# Mutating a nanobody against a gp53-like domain-containing protein from Bacteroides

Target sequence: MSTKNLSQNGYYKLPDGLLIQWGTGGNGVNQIVYFPTSFYNTSYVVVTTAISSVMNSIVKMINGKNISYFKVYSVGPTIEAGEIFGWIAIGRWK

Starting nanobody, numbered sequentially along the chain: QVQLVESGGGSVQAGGSLRLSCAASGKLSNFDAVGWFRQAPGKEREGVAALALRIGRTYYADSVKGRFTVSLDNAKNTVYLQMNSLKPEDTALYYCAAERFDLYYYSGDGSYDYWGQGTQVTVSA

Folding the sequences together gives this model.
Amino acid sequence: MSTKNLSQNGYYKLPDGLLIQWGTGGNGVNQIVYFPTSFYNTSYVVVTTAISSVMNSIVKMINGKNISYFKVYSVGPTIEAGEIFGWIAIGRWK
Amino acid sequence: QVQLVESGGGSVQAGGSLRLSCAASGKLSNFDAVGWFRQAPGKEREGVAALALRIGRTYYADSVKGRFTVSLDNAKNTVYLQMNSLKPEDTALYYCAAERFDLYYYSGDGSYDYWGQGTQVTVSA
Repeated sequence: MSTKNLSQNGYYKLPDGLLIQWGTGGNGVNQIVYFPTSFYNTSYVVVTTAISSVMNSIVKMINGKNISYFKVYSVGPTIEAGEIFGWIAIGRWK
Repeated sequence: QVQLVESGGGSVQAGGSLRLSCAASGKLSNFDAVGWFRQAPGKEREGVAALALRIGRTYYADSVKGRFTVSLDNAKNTVYLQMNSLKPEDTALYYCAAERFDLYYYSGDGSYDYWGQGTQVTVSA
């Protein structure tokens, strides 16, 4: 049973069932972000932060959660194409 | 709308095999994911296996890795769950679920949109 993958898009499973996953997402307005491994259910929490080189606020809204991925919609004041972003997801593997 | 109907459940002895089927009334290739969940009495529903349709990637709960295989038959519009080396702890009501492809539509909590009624799997020691 693999308990970790410490790559750029990776995960770490703790013995009591905690699963932390992380990665980067692309620069599209609408995306599906695939997890390295599945969560036990959809009760996990995802946080994102856009990495922007422009002077506007871009919010990565979570508009769908699945055990194998989450969906992201980008919102900004003047640019609808999303920036790349980092993400962290925390939930259970068991 | 899409209806999902599970079949293939039943009773087996530990070490046995079963194959579950999930027949869809709508075209499954238009969905982002299909998956199998299970719920035993008094427990929360848990993910068992998923197929991420856009990239063709399979996911499995650690408790079933190496024993269960999810697959899709597009011609029959059916998802399968092959369950081998069954254990008593696999006893549960098994559900098929699917998530609709719509990146602009907010669907509440964003979970699977369609669920079947479930098929019972019972594994005796």

All structures and binding outcomes here are computed predictions, and none comes from an experiment.

## Variant 1: R54K, I55Y, L103G

With R54K, I55Y and L103G, the nanobody is predicted to bind far more weakly than the starting design. In the binder's CDR2, Ile55 rests against target Tyr34, while Arg54 only grazes target Ile32 and Tyr34. Leu103, in CDR3, lies against target Asn30. Tyrosine adds bulk and glycine removes a side chain, but the variant has no reliable pose to show which matters.

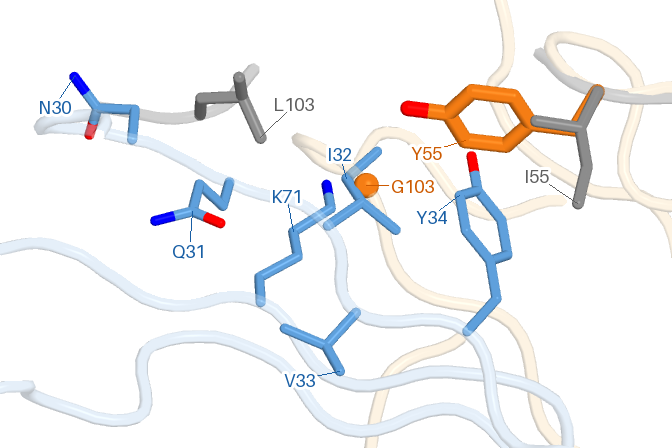
L103G and I55Y, overlaid on the earlier pose near target Asn30 and Tyr34, with old side chains gray, new ones orange and target residues blue. In every panel, a dashed line is a polar contact in that particular model; some don't hold up in repeat predictions, and the text doesn't count them.

## Variant 2: A33S, S111G

A33S with S111G ranks far higher and becomes the working design. In CDR1, Ser33 keeps alanine's contact with target Tyr69. In CDR3, Ser111 only brushed target Thr42 and Lys65, whereas Gly111 forms a backbone-to-backbone hydrogen bond with Lys65.

Binder Ser107 gains a similar bond with target Asn63, and binder Glu99 and Tyr112 settle against target Lys71 and Thr42, respectively. Glycine's flexibility may let CDR3 lie closer, although neither mutation is tested alone.

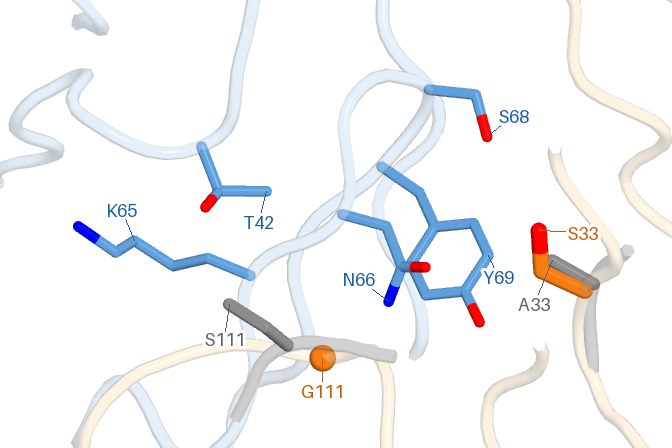
A33S and S111G with target Thr42, Lys65 and Tyr69.

## Variant 3: A50H, E99I, G111Y

Combining A50H, E99I and G111Y is expected to reduce affinity sharply, and no dependable complex emerges. Binder Glu99 hydrogen-bonds to target Asn66 and Tyr69 and forms a salt bridge with Lys71, none of which an isoleucine side chain can do. The new rings may also crowd the places where binder Ala50 (CDR2) meets target Ile67 and Gly111 meets target Lys65.

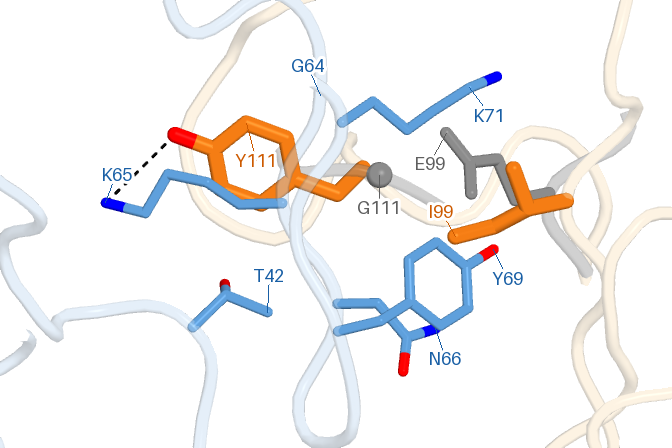
E99I and G111Y near target Lys65, Asn66, Tyr69 and Lys71.

## Variant 4: Y104Q, G111R

The Y104Q, G111R variant is a much poorer predicted binder, with an uncertain placement. Tyr104 in CDR3 has only a glancing contact with target Asn30. Arg111 brings length and positive charge to where the binder's backbone meets target Lys65, which makes it the likelier cause.

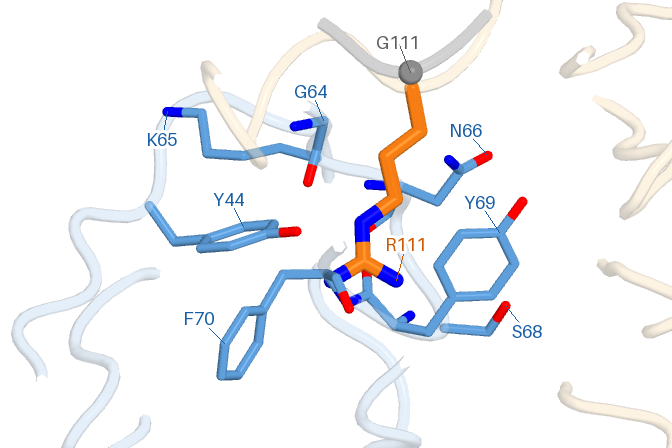
G111R, superimposed on the earlier pose near target Lys65 and Asn66.

## Variant 5: R57N, G110P

R57N plus G110P ranks far lower and yields no trustworthy pose. Arg57 in CDR2 hydrogen-bonds to the backbone of target Pro36, which the shorter asparagine may not reach. Binder Gly110 has little contact with target Lys65, but proline could stiffen CDR3 just beside Gly111.

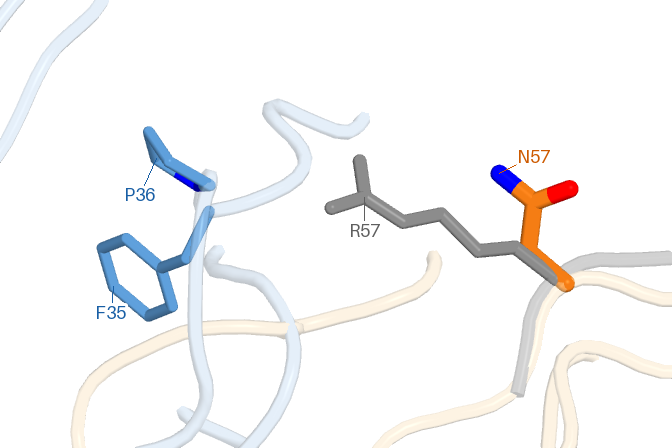
R57N, placed on the earlier pose beside target Phe35 and Pro36.

## Variant 6: L103R, Y104L, G111R

Together, L103R, Y104L and G111R greatly weaken predicted binding, leaving the pose unresolved. Binder Leu103 and Tyr104 only skim target Asn30 in the working design, so there is little contact to lose. G111R recurs with different partners, strengthening the suspicion that arginine fits badly beside target Lys65.

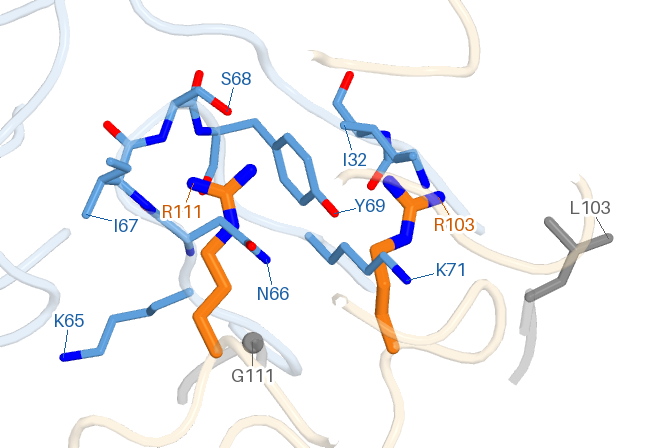
G111R and L103R, overlaid on the earlier pose near target Ile32, Lys65 and Lys71.

## Variant 7: I55D

I55D alone is predicted to bind much more weakly, and the nanobody no longer docks convincingly. Binder Ile55 offers a hydrocarbon surface to target Tyr34. Aspartate is shorter, charged and costly to strip of water, so the inference is that this spot needs a nonpolar partner.

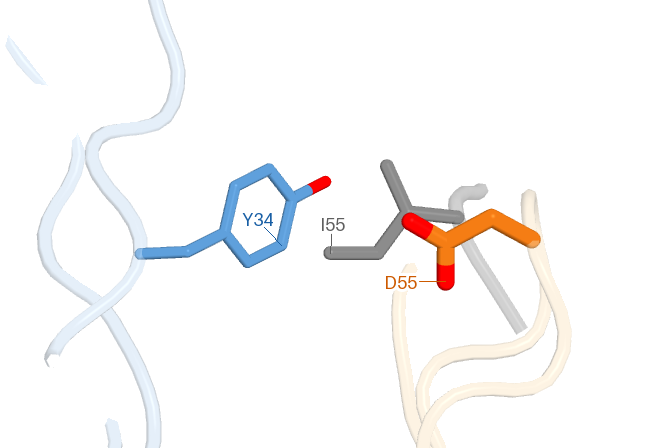
I55D, superimposed on the earlier pose beside target Tyr34.

## Variant 8: S33E, Y106Q, G111H

The variant carrying S33E, Y106Q and G111H ranks lower than the working design. Binder Glu33 stays against target Tyr69 and adds a hydrogen bond to Ser68. In CDR3, however, Gln106 keeps little of tyrosine's contact with target Asn63, and His111 loses the backbone bond to target Lys65.

Binder Asp32 and Arg57 gain contact with target Tyr69 and Pro36, respectively, but Asp32 and Glu99 lose their packing with target Lys71, as does Tyr112 with target Thr42. The new contacts apparently do not repay the looser hold of CDR3.

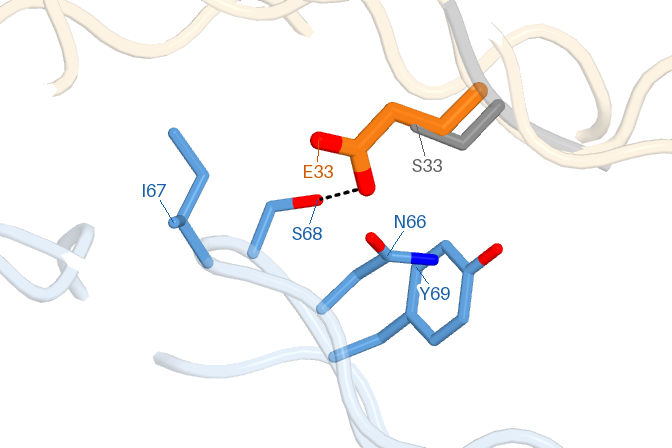
S33E with target Ser68 and Tyr69.

## Variant 9: R57M, Y106F, Y112I

A large drop in predicted affinity follows R57M, Y106F and Y112I, with no credible pose. Binder Tyr112 lies against target Thr42 and Asn66 and hydrogen-bonds to the latter. Isoleucine cannot supply that side-chain bond, nor can Met57 replace arginine's bond to target Pro36. Phe106 retains the ring that meets target Asn63 and seems the mildest change.

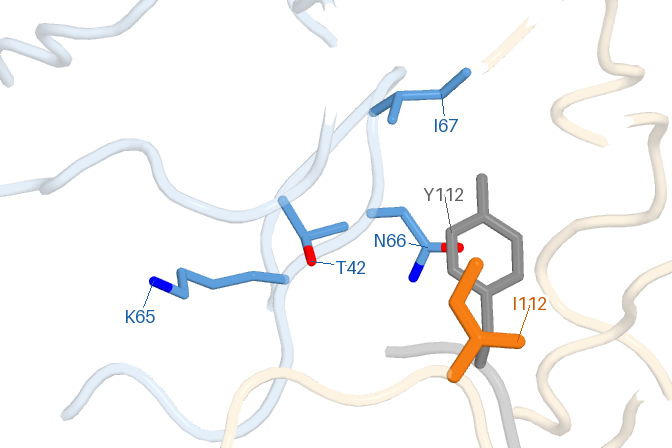
Y112I, placed on the earlier pose near target Thr42 and Asn66.

## Variant 10: A52D, R54K

A52D with R54K makes a far poorer predicted binder whose position is uncertain. Ala52 in CDR2 sits against target Tyr34, so aspartate may repeat the problem of I55D by putting charge against this ring. R54K preserves charge at a marginal contact, but its effect cannot be separated.

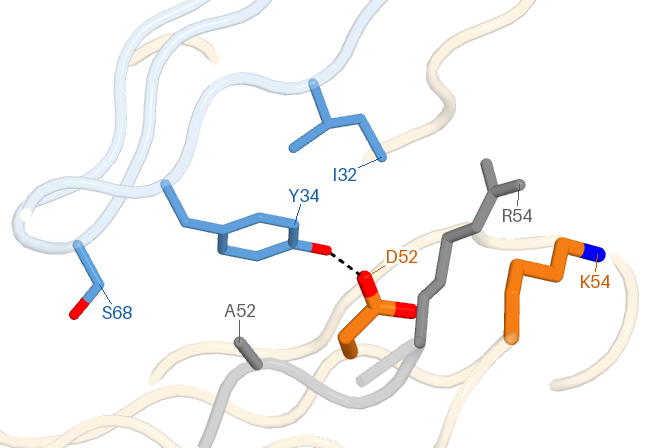
A52D and R54K near target Ile32, Tyr34 and Ser68.

## Variant 11: I55L, R57I

The pair I55L and R57I ranks much lower, without a well-defined complex. Binder Leu55 remains hydrophobic but presents a different shape to target Tyr34, and Ile57 cannot make arginine's hydrogen bond to target Pro36. Either change could be responsible.

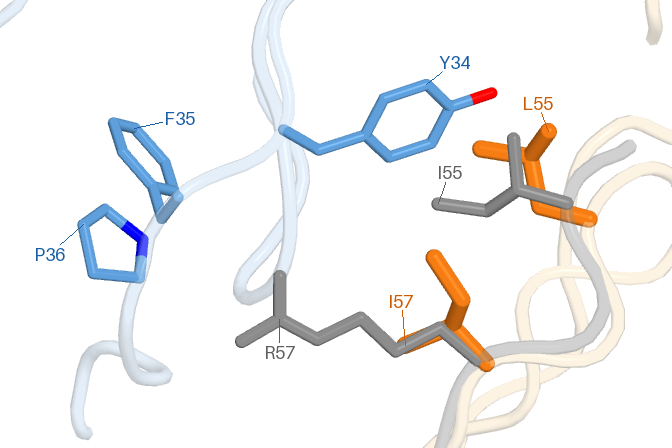
R57I and I55L, overlaid on the earlier pose near target Tyr34 and Pro36.

## Variant 12: R57Y, S107N, G111K

R57Y, S107N and G111K are expected to reduce affinity greatly, and the docking becomes unreliable. All three replace binder residues that hydrogen-bond to the target's backbone: Arg57 at Pro36, Ser107 at Asn63 and Gly111 at Lys65. The bulkier replacements may disturb these close approaches, and Lys111 could also repel target Lys65.

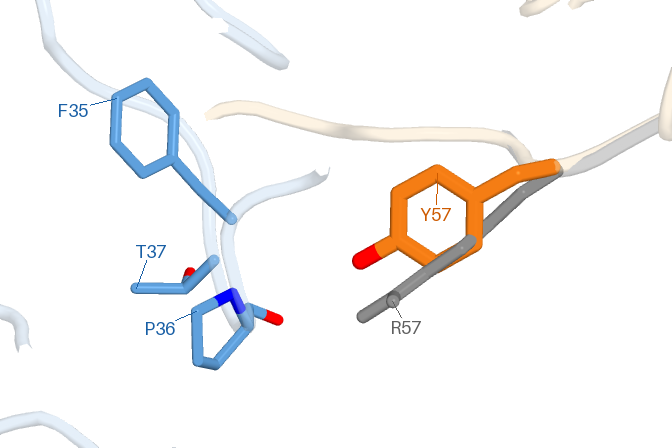
R57Y, superimposed on the earlier pose beside target Phe35, Pro36 and Thr37.

## Variant 13: S33N, R54K

With S33N and R54K, predicted binding is far weaker and no pose is convincing. Asparagine may crowd the contact between binder Ser33 and target Tyr69, although the larger Glu33 found room in variant 8. R54K has now appeared in three much poorer variants, so it cannot be assumed harmless.

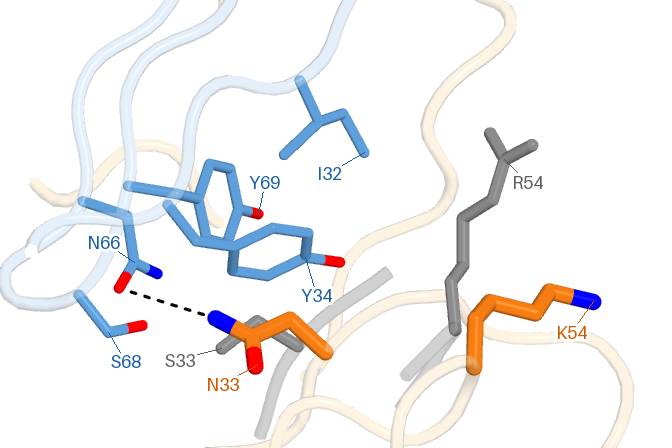
S33N and R54K near target Ile32, Tyr34 and Tyr69.

## Variant 14: Y59R, Y106R

Y59R combined with Y106R ranks far lower, with no secure placement. Tyr59 in CDR2 nestles against target Thr37, Ser38 and Ser68 and hydrogen-bonds to the backbones of Phe35 and Ser68. A flexible, charged arginine is unlikely to reproduce that fit. The binder also loses the Tyr106 ring at target Asn63, so the cause may be shared.

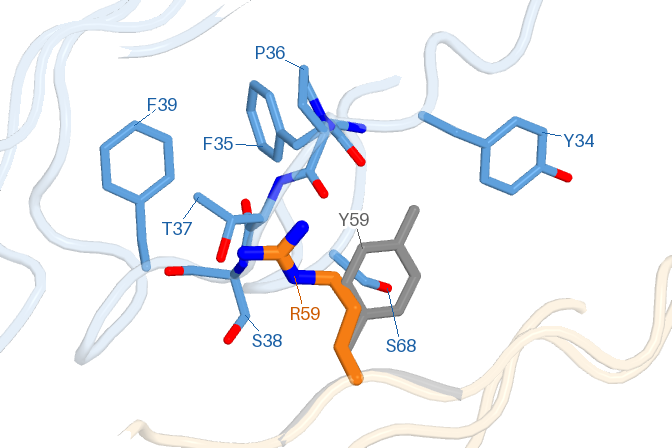
Y59R, placed on the earlier pose among target Phe35, Thr37, Ser38 and Ser68.

## Variant 15: S33W

On its own, S33W gives a much poorer predicted binder that lacks a reliable pose. Binder Ser33 already touches target Tyr69, and the simplest reading is that tryptophan's large, rigid rings do not fit there.

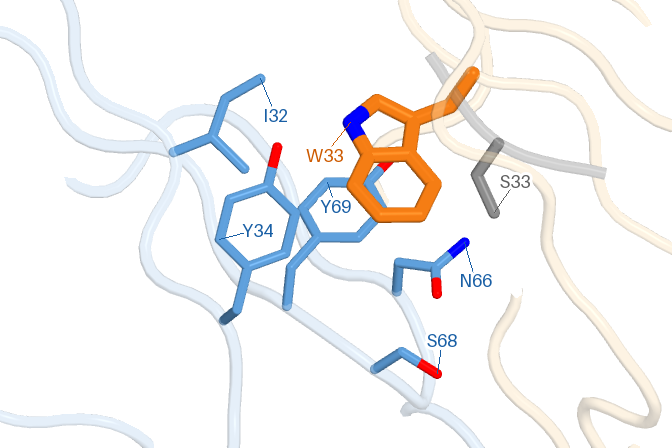
S33W near target Asn66, Ser68 and Tyr69.

## Variant 16: S33G

S33G is predicted to bind more tightly and becomes the working design. Serine's packing against target Tyr69 gives way to a hydrogen bond from the backbone of binder Gly33. Removing the side chain probably lets the main chain approach more closely. The gain comes despite the loss of the backbone-to-backbone bond between binder Ser107 and target Asn63.

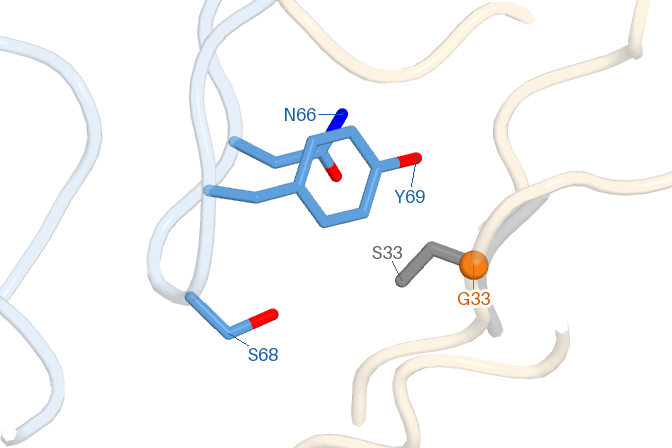
S33G with target Asn66, Ser68 and Tyr69.

## Variant 17: E99D, L103N, D109N

E99D, L103N and D109N together rank higher, and all three pass into the working design. Binder Asp99 keeps the hydrogen bonds to target Asn66 and Tyr69 and the salt bridge with Lys71, though it no longer packs against that lysine. Asn103 grazes target Lys71, where leucine had no steady contact. Asn109 gives up a salt bridge with target Lys65 and only brushes Thr42.

Binder Gly110 gains a backbone-to-backbone bond with target Lys65, while Tyr112 loses its hydrogen bond to target Asn66. Better backbone pairing in CDR3 may outweigh the losses, but the contacts do not settle this or single out one mutation.

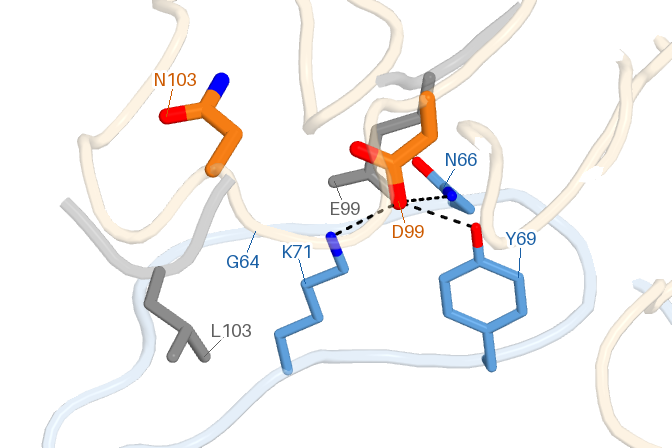
E99D and L103N near target Asn66, Tyr69 and Lys71.

## Variant 18: D32I, G33W, R100K

D32I, G33W and R100K are expected to reduce affinity severely, and no dependable pose remains. Binder Asp32 touches target Ile32 and forms a salt bridge with Lys71, which isoleucine cannot do. Trp33 replaces the glycine bonded to target Tyr69 and was already very unfavorable alone. Binder Arg100 bonds to target Lys71 through its backbone, which lysine could in principle preserve.

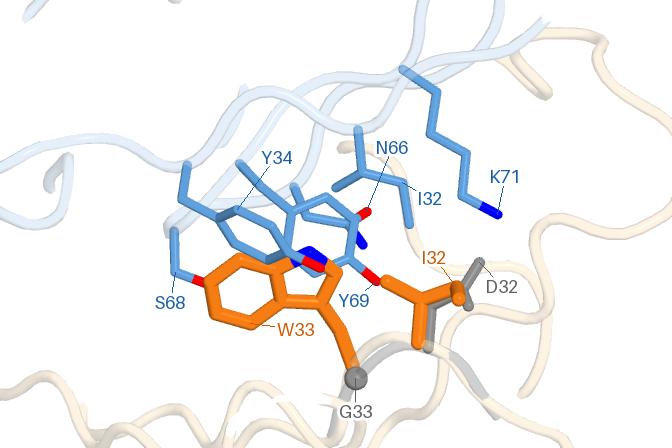
D32I and G33W, overlaid on the earlier pose near target Ile32, Tyr69 and Lys71.

## What this target wants from a binder

The best design is variant 17, which differs from the start by A33G, S111G, E99D, L103N and D109N. It ranks far higher than the starting nanobody, and its interface is predicted with confidence.

Final sequence: QVQLVESGGGSVQAGGSLRLSCAASGKLSNFDGVGWFRQAPGKEREGVAALALRIGRTYYADSVKGRFTVSLDNAKNTVYLQMNSLKPEDTALYYCAADRFDNYYYSGNGGYDYWGQGTQVTVSA

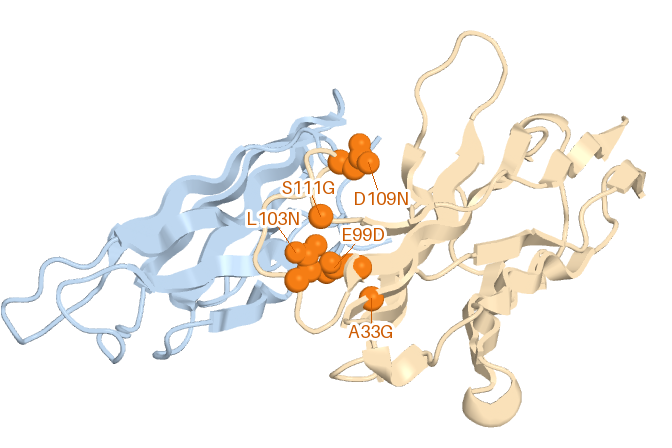
The final complex, with the target pale blue, the binder pale orange and side chains that differ from the start as orange spheres.

The predictions favor close backbone contact along the target's Lys65 to Tyr69 stretch. Glycine suits binder position 33 beside Tyr69, and Gly110 and Gly111 pair with the backbone at Lys65, with Gly110 also reaching Asn66. They also favor keeping acidic residues at binder positions 32 and 99, facing target Lys71, with Asp99 bonding to target Asn66 and Tyr69 as well.

The favored design covers target Tyr34 with nonpolar Ala52 and Ile55. Binder Tyr59 fits against target Phe35, Thr37, Ser38 and Ser68, and binder Tyr112 against target Thr42, Asn66 and Ile67. The framework contributes too, although these contacts are untested by mutation: Phe37 meets target Ile67, Gly47 bonds to target Tyr40, and Glu44 and Asp62 form salt bridges with target Arg92 and Lys13, respectively.

The clearest things to avoid, by prediction, are tryptophan at binder position 33 and aspartate at 55, each tested alone. Large side chains at 111, replacements of Arg57, and R54K also rank lower whenever they appear, but always alongside other mutations, so those warnings are less certain.